# Shaping a minibinder against the growth inhibitor PemK

The starting design was a 93-residue minibinder that laid its second helix across the strands and loops of its target, the growth inhibitor PemK from Micromonosporaceae.

Target sequence: MIRGEVYEYTIGNLRARIVVVSANPYNPQRATFAVILGADVPTPKSPSLVPLAAGDPTRGTIDMTRLRPLTRENLGARIGRLTRTTLVAVDDALRTYLGL

Starting binder: MTLKEKIKKIAKDNGTDSKKLKVGGKNRKSLDDVDFGNISYYEKQELLFYLEEYKYSLYELIAKNPDDKKLEKEAEKKIKFIEEVIKELEKLQ

Predicted starting complex, target first:
């Protein structure tokens, strides 16, 4: 599990897509994810929202205001990893959300 | 209705049997077995995640069906109820 990896994530009958945003040393035991909103969900422009680009492993928008602890029992298939460009945008959105 | 009963109603509306909605990380319980008087951090966070994801799936449903005003009205009513339940759940210790 590496920062920027995208996974399927399941609870009950819900299937979501999530991205690991925590630093790699913490990911084995205390990983944190952000939720990926579906491509058809209307999203306003906001510094906390990061739209996915053509090179990314899935479509949609990452919501940096919705950080959740990762429960490994809910983890599904690895979909891929964010591009470097998208990861830079994730870094910027996190700094803004955290007031850094 | 109790908070548990409200969440069970929402899960049923989304097709999730409350006996099969497991939360709490390593020591998972079904929604039926969660003690809302002594809810764990992981139980609370996983229920919040479930509620928020269902809410966003309803927004997606509306966006995919722009000409169905009955569906839109019904989904918006569900979204409002889910938002009230999220606020109530967030207040638990």
């Amino acid at each position: 599990m590496i920062r920027g990896e995208v996974y399927e994530y399941t609870i009950g009958n819900l299937r979501a897509r999530i991205v690991v945003v925590s630093a790699n040393p913490y990911n084995p035991q205390r990983a944190t994810f952000a939720v990926i909103l579906g491509a058809d969900v209307p999203t306003p422009k906001s510094p906390s929202l990061v739209p996915l680009a053509a090179g990314d492993p899935t479509r949609g928008t990452i919501d940096m205001t919705r950080l959740r602890p990762l429960t490994r029992e809910n983890l599904g298939a690895r979909i891929g990893r964010l591009t470097r460009t998208t990861l830079v945008a994730v870094d910027d959105a996190l700094r803004t959300y955290l007031g850094l | 209705m109790t908070l548990k009963e409200k969440i069970k109603k929402i899960a049923k509306d989304n097709g999730t049997d409350s006996k099969k909605l497991k939360v709490g990380g390593k020591n998972r319980k079904s929604l039926d077995d969660v003690d809302f008087g002594n809810i764990s951090y992981y139980e609370k966070q996983e229920l919040l995640f479930y509620l928020e994801e269902y809410k966003y799936s309803l927004y997606e449903l509306i966006a995919k069906n722009p000409d169905d005003k009955k569906l839109e009205k019904e989904a918006e009513k569900k979204i409002k109820f889910i938002e009230e339940v999220i606020k109530e759940l967030e207040k638990l210790q």

Near the middle of helix 2, binder F49 sat against target Y9, I11, F33, V35 and R68. Toward one end, binder Y41, Y42 and Q45 gathered around target P69; toward the other, binder Y56 met target L37, V41 and R66. All structures and binding effects described here were calculated, and would require experiments to confirm.

Each candidate carried one or more swaps in the binder and was compared with the parent sequence, the best design up to that point.

## The central face and its flanks

Candidate 1 combined N14->H in helix 1 with F49->E in helix 2 and gave a large predicted loss. Binder N14 had only grazed target N13 and L14, whereas F49 had covered a mostly hydrophobic patch. No reliable pose emerged, but burying a carboxylate in that patch was a plausible cause.

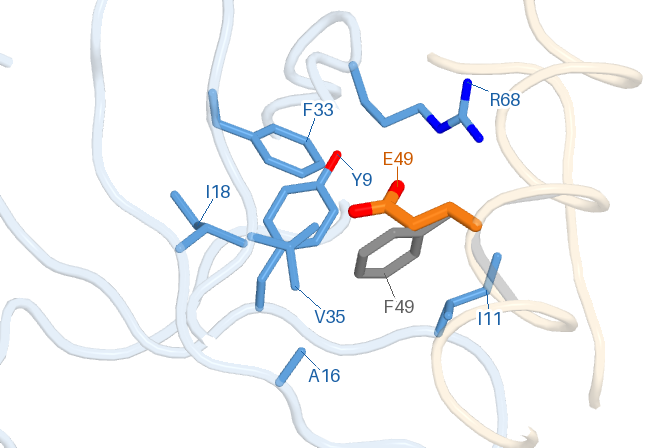
F49->E overlaid on the parent pose, with the old side chain gray, the new one orange, and target residues including Y9, I11, F33, V35 and R68 blue. The close-ups each come from a single predicted structure, whose polar contacts are dashed; the description keeps to bonds found in a majority of the models.

Candidate 2, the loop swap T16->L, was predicted to be beneficial. Threonine had touched target G12, while the longer leucine reached both G12 and N13, probably covering that target loop better. Binder Y50 also gained a hydrogen bond to target N13, although binder L21 left target I11. This design became the parent sequence.

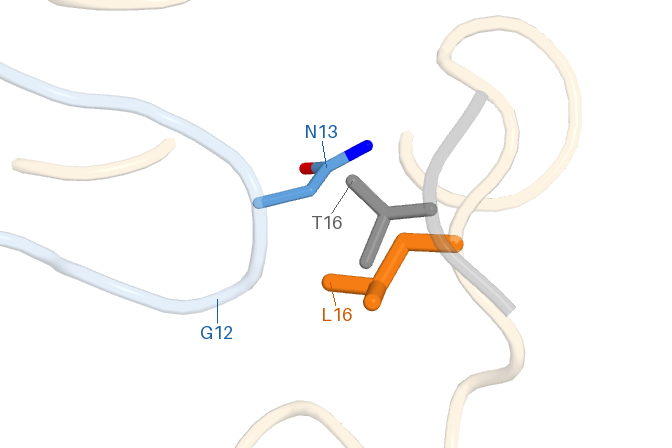
T16->L beside target G12 and N13.

In candidate 3, L16->R and F49->V were predicted to be strongly deleterious, and the binder could not be placed with confidence. Valine is hydrophobic but may have been too small to span the patch beneath binder F49. Arginine also put a charge where leucine had met the target loop, so either swap could have contributed.

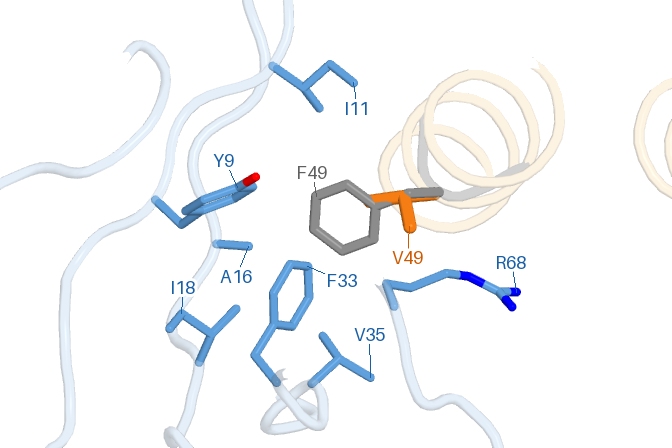
F49->V overlaid on the parent pose, among target Y9, I11, F33, V35 and R68.

Candidate 4 made three swaps in helix 2, Y41->R, Q45->N and Y56->L, for a large predicted loss. Binder R41 lost the tyrosine's contact with target P69, and the shorter N45 kept P69 but dropped the hydrogen bond to target R68. Binder L56 only brushed target L37, V41 and R66, where tyrosine had packed against all three and hydrogen-bonded to R66. Every swap gave something up, so none could be singled out.

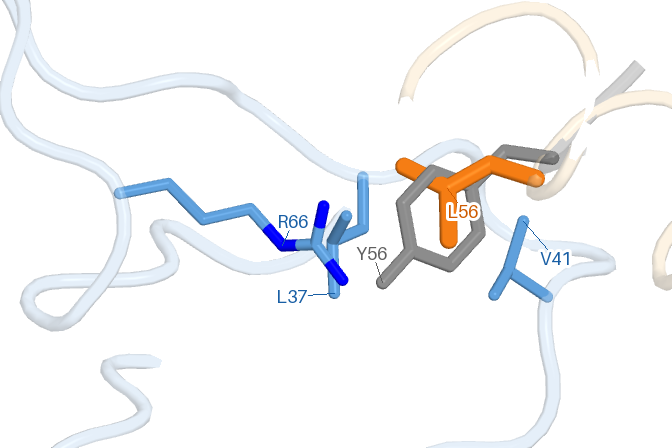
Y56->L with target L37, V41 and R66.

Together, L16->F, L48->P and Y59->F made candidate 5 another large predicted loss, with no dependable pose. Binder L48 had scarcely touched target R68, and binder Y59 had rested on target P42. Proline lacks a backbone amide hydrogen and may have distorted helix 2 right beside F49, although its effect was not isolated.

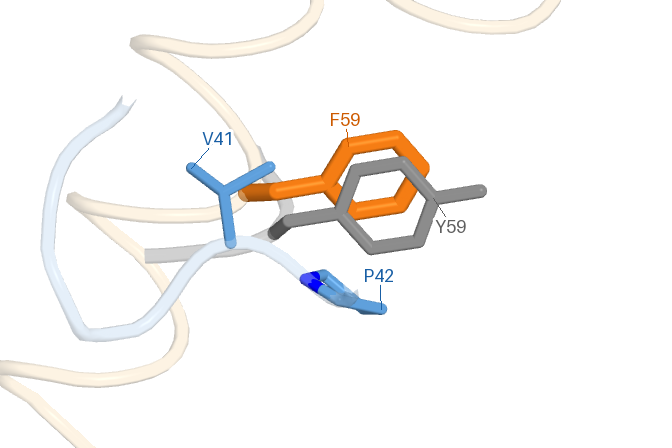
Y59->F overlaid on the parent pose, near target V41 and P42.

## Around the target's arginines

E52->R, the only swap in candidate 6, was predicted to be deleterious. The glutamate, midway along helix 2, had formed salt bridges with target R66 and R68. Arginine removed both and brought a positive charge close to R68, presumably exchanging attraction for repulsion. Binder Q45 also lost its hydrogen bond to R68.

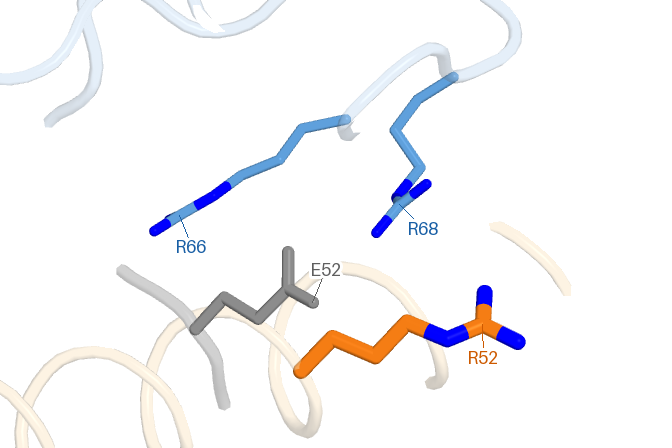
E52->R with target R66 and R68.

Candidate 7 carried Y42->I, Q45->E and L48->Y in helix 2 and showed a predicted loss. Binder E45 formed a salt bridge with target R68 in place of the hydrogen bond, but neither it nor I42 retained contact with target P69. Binder Y48, like the leucine, only skimmed R68. The new charge pair apparently could not offset the packing lost here and elsewhere.

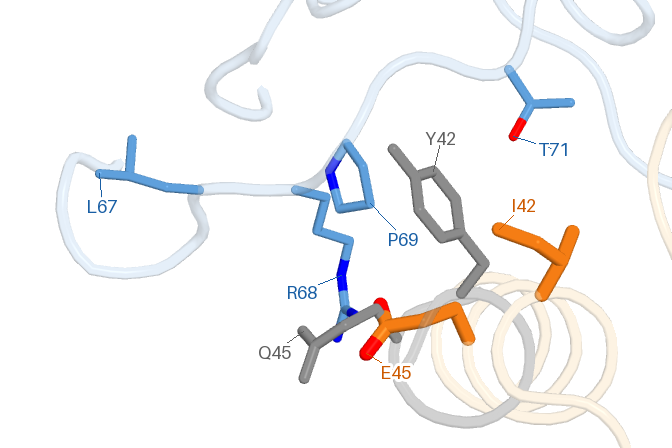
Q45->E and Y42->I with target L67, R68, P69 and T71.

## Along helix 2

For candidate 8, A63->F was predicted to be neutral and was not retained. The ring kept alanine's contact with target D40 and added target P42, but binder Y59 lost its own contact with P42. One interaction may simply have replaced another.

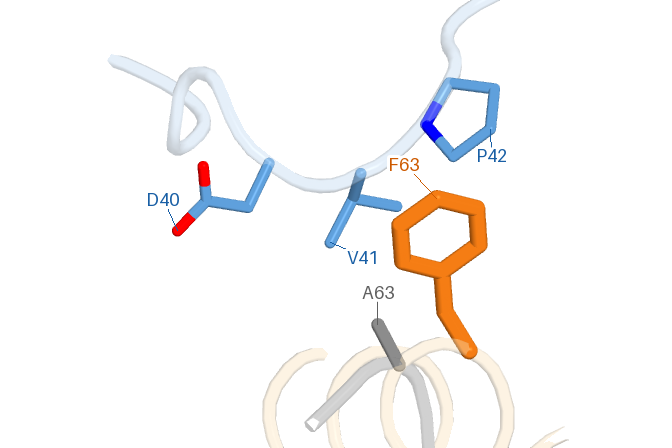
A63->F near target D40, V41 and P42.

Candidate 9 paired A11->V in helix 1 with E53->R in helix 2 and produced a predicted gain. Binder E53 had rested against target A16. The longer arginine lay along the target strand at L14, R15 and A16 and donated a hydrogen bond to the R15 backbone. Binder position 11 made no consistent target contact in either form, so arginine offered the more visible explanation, though an effect of valine on the fold remained possible. Both swaps entered the parent sequence.

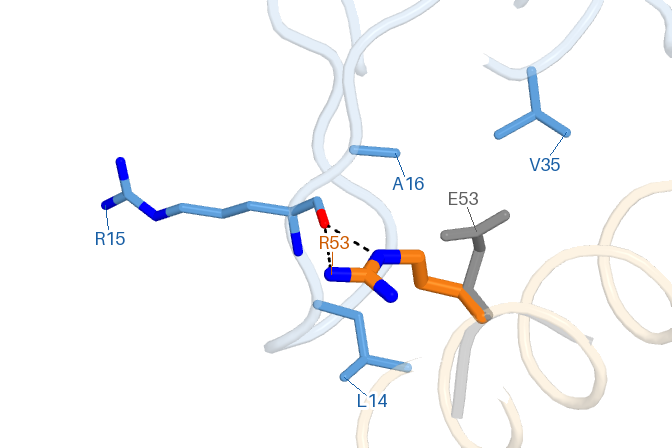
E53->R with target L14, R15, A16 and V35.

Y41->A and E60->A, in candidate 10, brought a large predicted loss and left the pose uncertain. Binder Y41 had leaned on target P69, while binder E60 had made only glancing contact with target D40. Aromatic rings stack well on proline, so removing the tyrosine may have mattered, but the swaps were not tested separately.

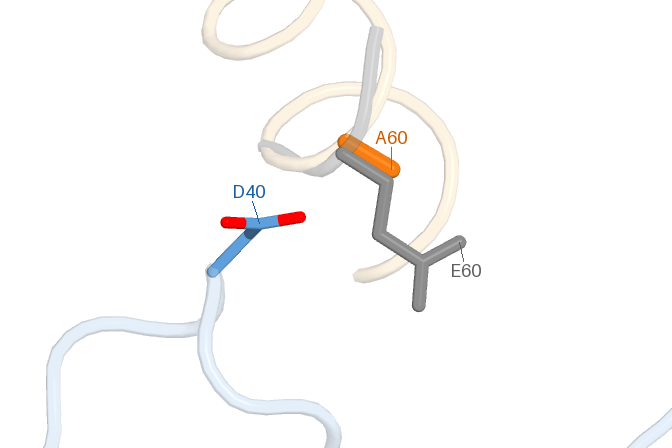
E60->A overlaid on the parent pose, beside target D40.

Candidate 11, E60->R alone, was predicted to be strongly deleterious. A positive charge might seem a good match for target D40, yet arginine packed against D40 and V41 without forming a salt bridge. Meanwhile binder Y56 lost target V41, and binder A63 lost target D40. Arginine may have displaced its neighbors, though these shifts hardly explained the size of the effect.

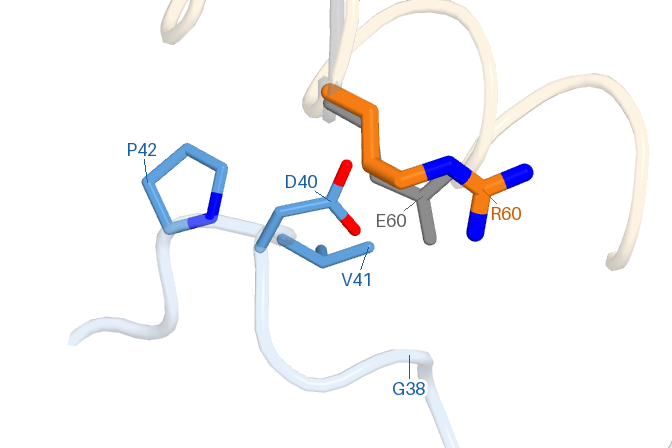
E60->R with the parent overlaid on the new pose, near target G38, D40, V41 and P42.

With L16->H, Q45->F and Y59->M, candidate 12 suffered a large predicted loss. Phenylalanine could not supply glutamine's hydrogen bond to target R68, and the other swaps replaced side chains that had met target G12, N13 and P42. Without a trustworthy pose, the cause stayed unresolved.

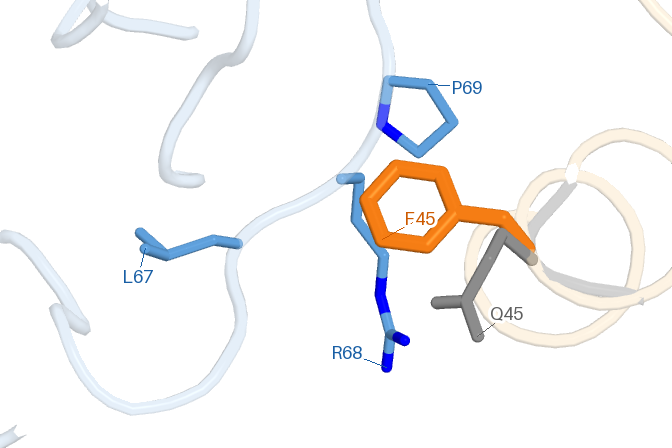
Q45->F overlaid on the parent pose, with target L67, R68 and P69.

Candidate 13 combined E46->D, S57->V and A63->F and was predicted to be beneficial. Binder D46 kept glutamate's hydrogen bond to target T71, added one to N74, and packed against I11 and T71, suggesting that the shorter acid fitted this site well. Binder V57 lightly touched target L14, where serine had made no lasting contact. Binder F63 met target V41 and P42 instead of D40.

Elsewhere, binder R28 gained a hydrogen bond to target N74, and binder Y56 gained one to the backbone of target G38. A63->F had been neutral in an earlier parent, but no swap was isolated in this one. All three were carried forward.

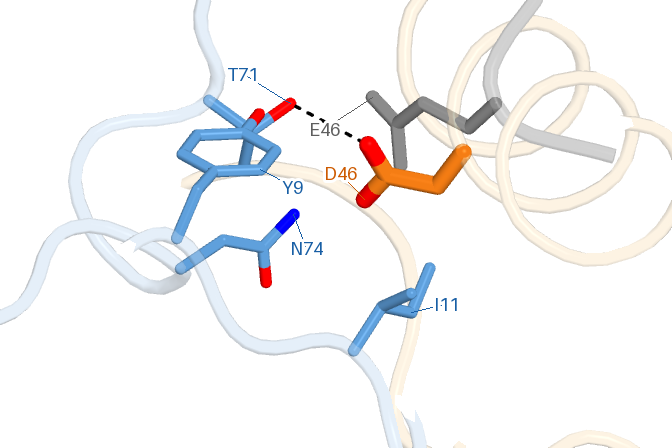
E46->D among target Y9, I11, T71 and N74.

## Beside the target's G12–N13 loop

Candidate 14 joined N14->M in helix 1 to Y54->A in helix 2, with essentially no predicted change. Binder N14 had hydrogen-bonded to target N13 through both side chain and backbone, and methionine kept only the backbone bond. Binder position 54 remained at the fringe of target L14. Neither swap was kept.

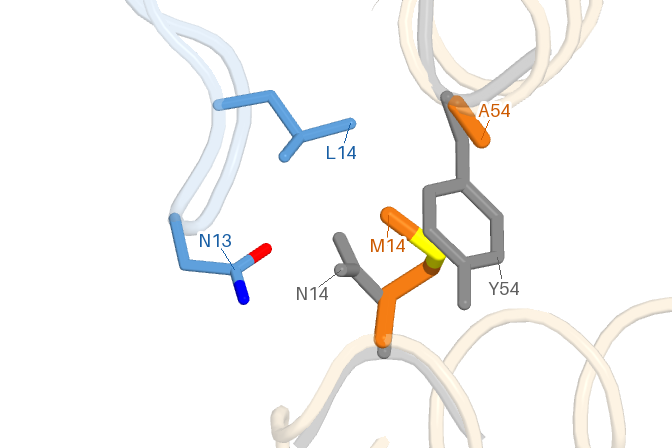
N14->M and Y54->A with target N13 and L14.

Candidate 15 carried N14->M by itself and gave a large predicted loss, with no reliable pose. The missing side-chain bond to target N13 could not be the whole reason, because candidate 14 lacked it too. Trimming binder Y54 may have made room for methionine, but the contacts did not establish this.

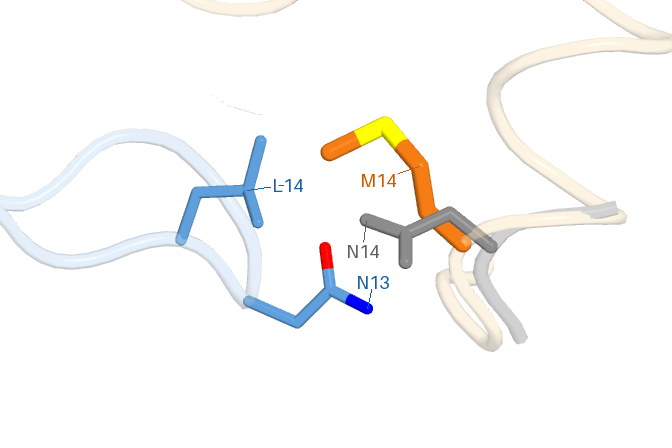
N14->M overlaid on the parent pose, beside target N13 and L14.

The loop swap K22->P in candidate 16 was predicted to be neutral, and the parent sequence stood. Both residues made only marginal contact with target I11, and the binder loop presumably tolerated proline's restricted backbone.

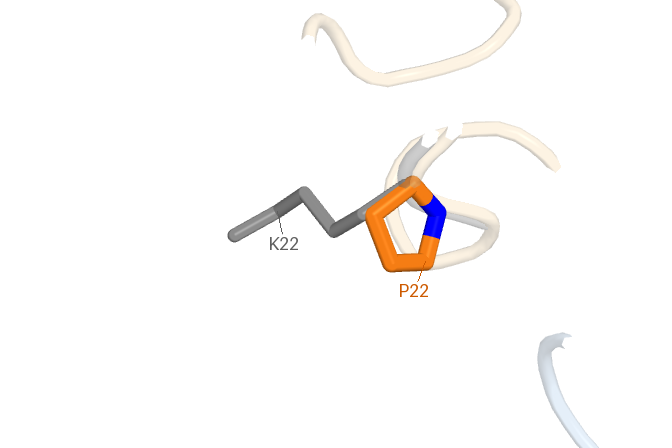
K22->P, with no target residue close enough to be drawn.

In candidate 17, Y50->W in helix 2 was predicted to be strongly deleterious. Tryptophan still packed against target I11 and L14 but lost tyrosine's hydrogen bond to target N13. Binder N14 also lost its backbone bond to N13, and binder L16 left target G12. The bulkier ring seemed to unsettle several contacts around this loop at once.

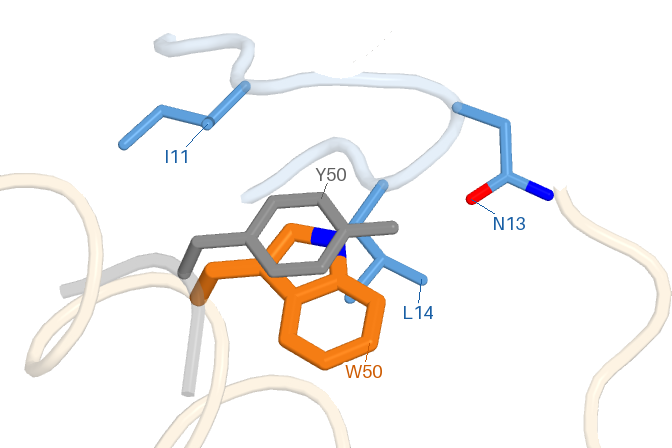
Y50->W with target I11, N13 and L14.

Candidate 18, L16->N in the binder loop, led to a large predicted loss. Asparagine kept contact with target N13 and even added a hydrogen bond to it, but gave up target G12, which both threonine and leucine had touched. Nonpolar coverage of this loop appeared to be worth more than an extra polar bond.

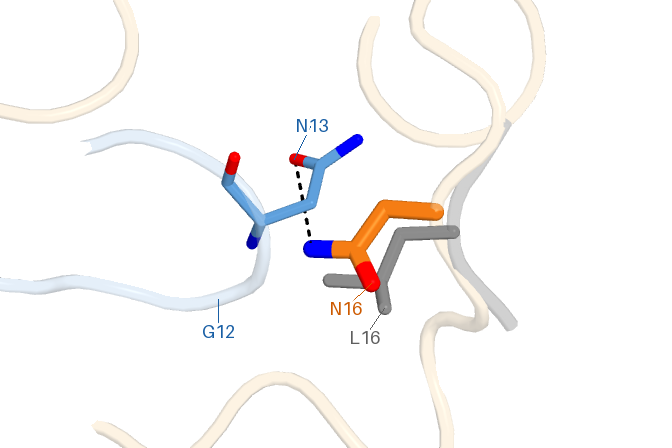
L16->N beside target G12 and N13.

## The whole interface

The best design was candidate 13, which carried A11->V, T16->L, E46->D, E53->R, S57->V and A63->F and showed a large predicted gain over the start. Its interface was modelled with confidence.

Final binder: MTLKEKIKKIVKDNGLDSKKLKVGGKNRKSLDDVDFGNISYYEKQDLLFYLERYKYVLYELIFKNPDDKKLEKEAEKKIKFIEEVIKELEKLQ

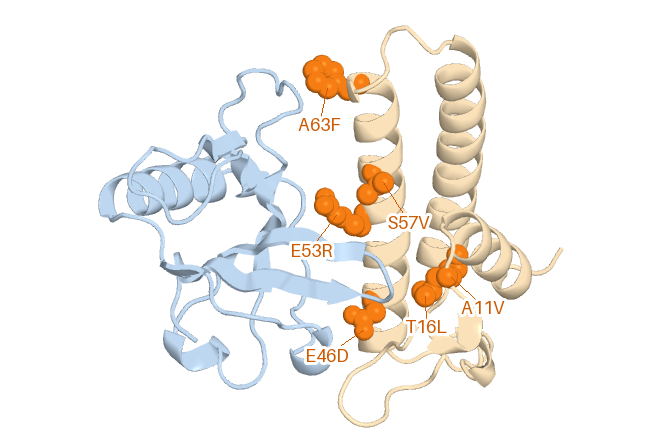
The final complex, with the target pale blue, the binder pale orange, and side chains that differ from the start as orange spheres.

The predictions favored a helix that presented aromatic side chains along the target: binder F49 on the central hydrophobic patch, Y41 and Y42 on target P69, and Y56 on target L37. The swaps that tested these positions all came in combinations. Single swaps gave firmer support to leucine at binder position 16 and tyrosine at 50, which enclosed the target's G12–N13 loop together with binder N14.

Among polar residues, the favored set included a short acid at binder position 46 for target T71 and N74, and a long hydrogen-bond donor at 53 for the backbone of target R15, although both arrived alongside other swaps. Glutamate was preferred to arginine at binder positions 52 and 60.

The predictions argued against a small or charged residue at binder position 49, trimming the aromatic contacts at 41, 42 and 56, and proline within helix 2. They also disfavored tryptophan at 50, asparagine at 16, and methionine at 14 while binder Y54 remained in place.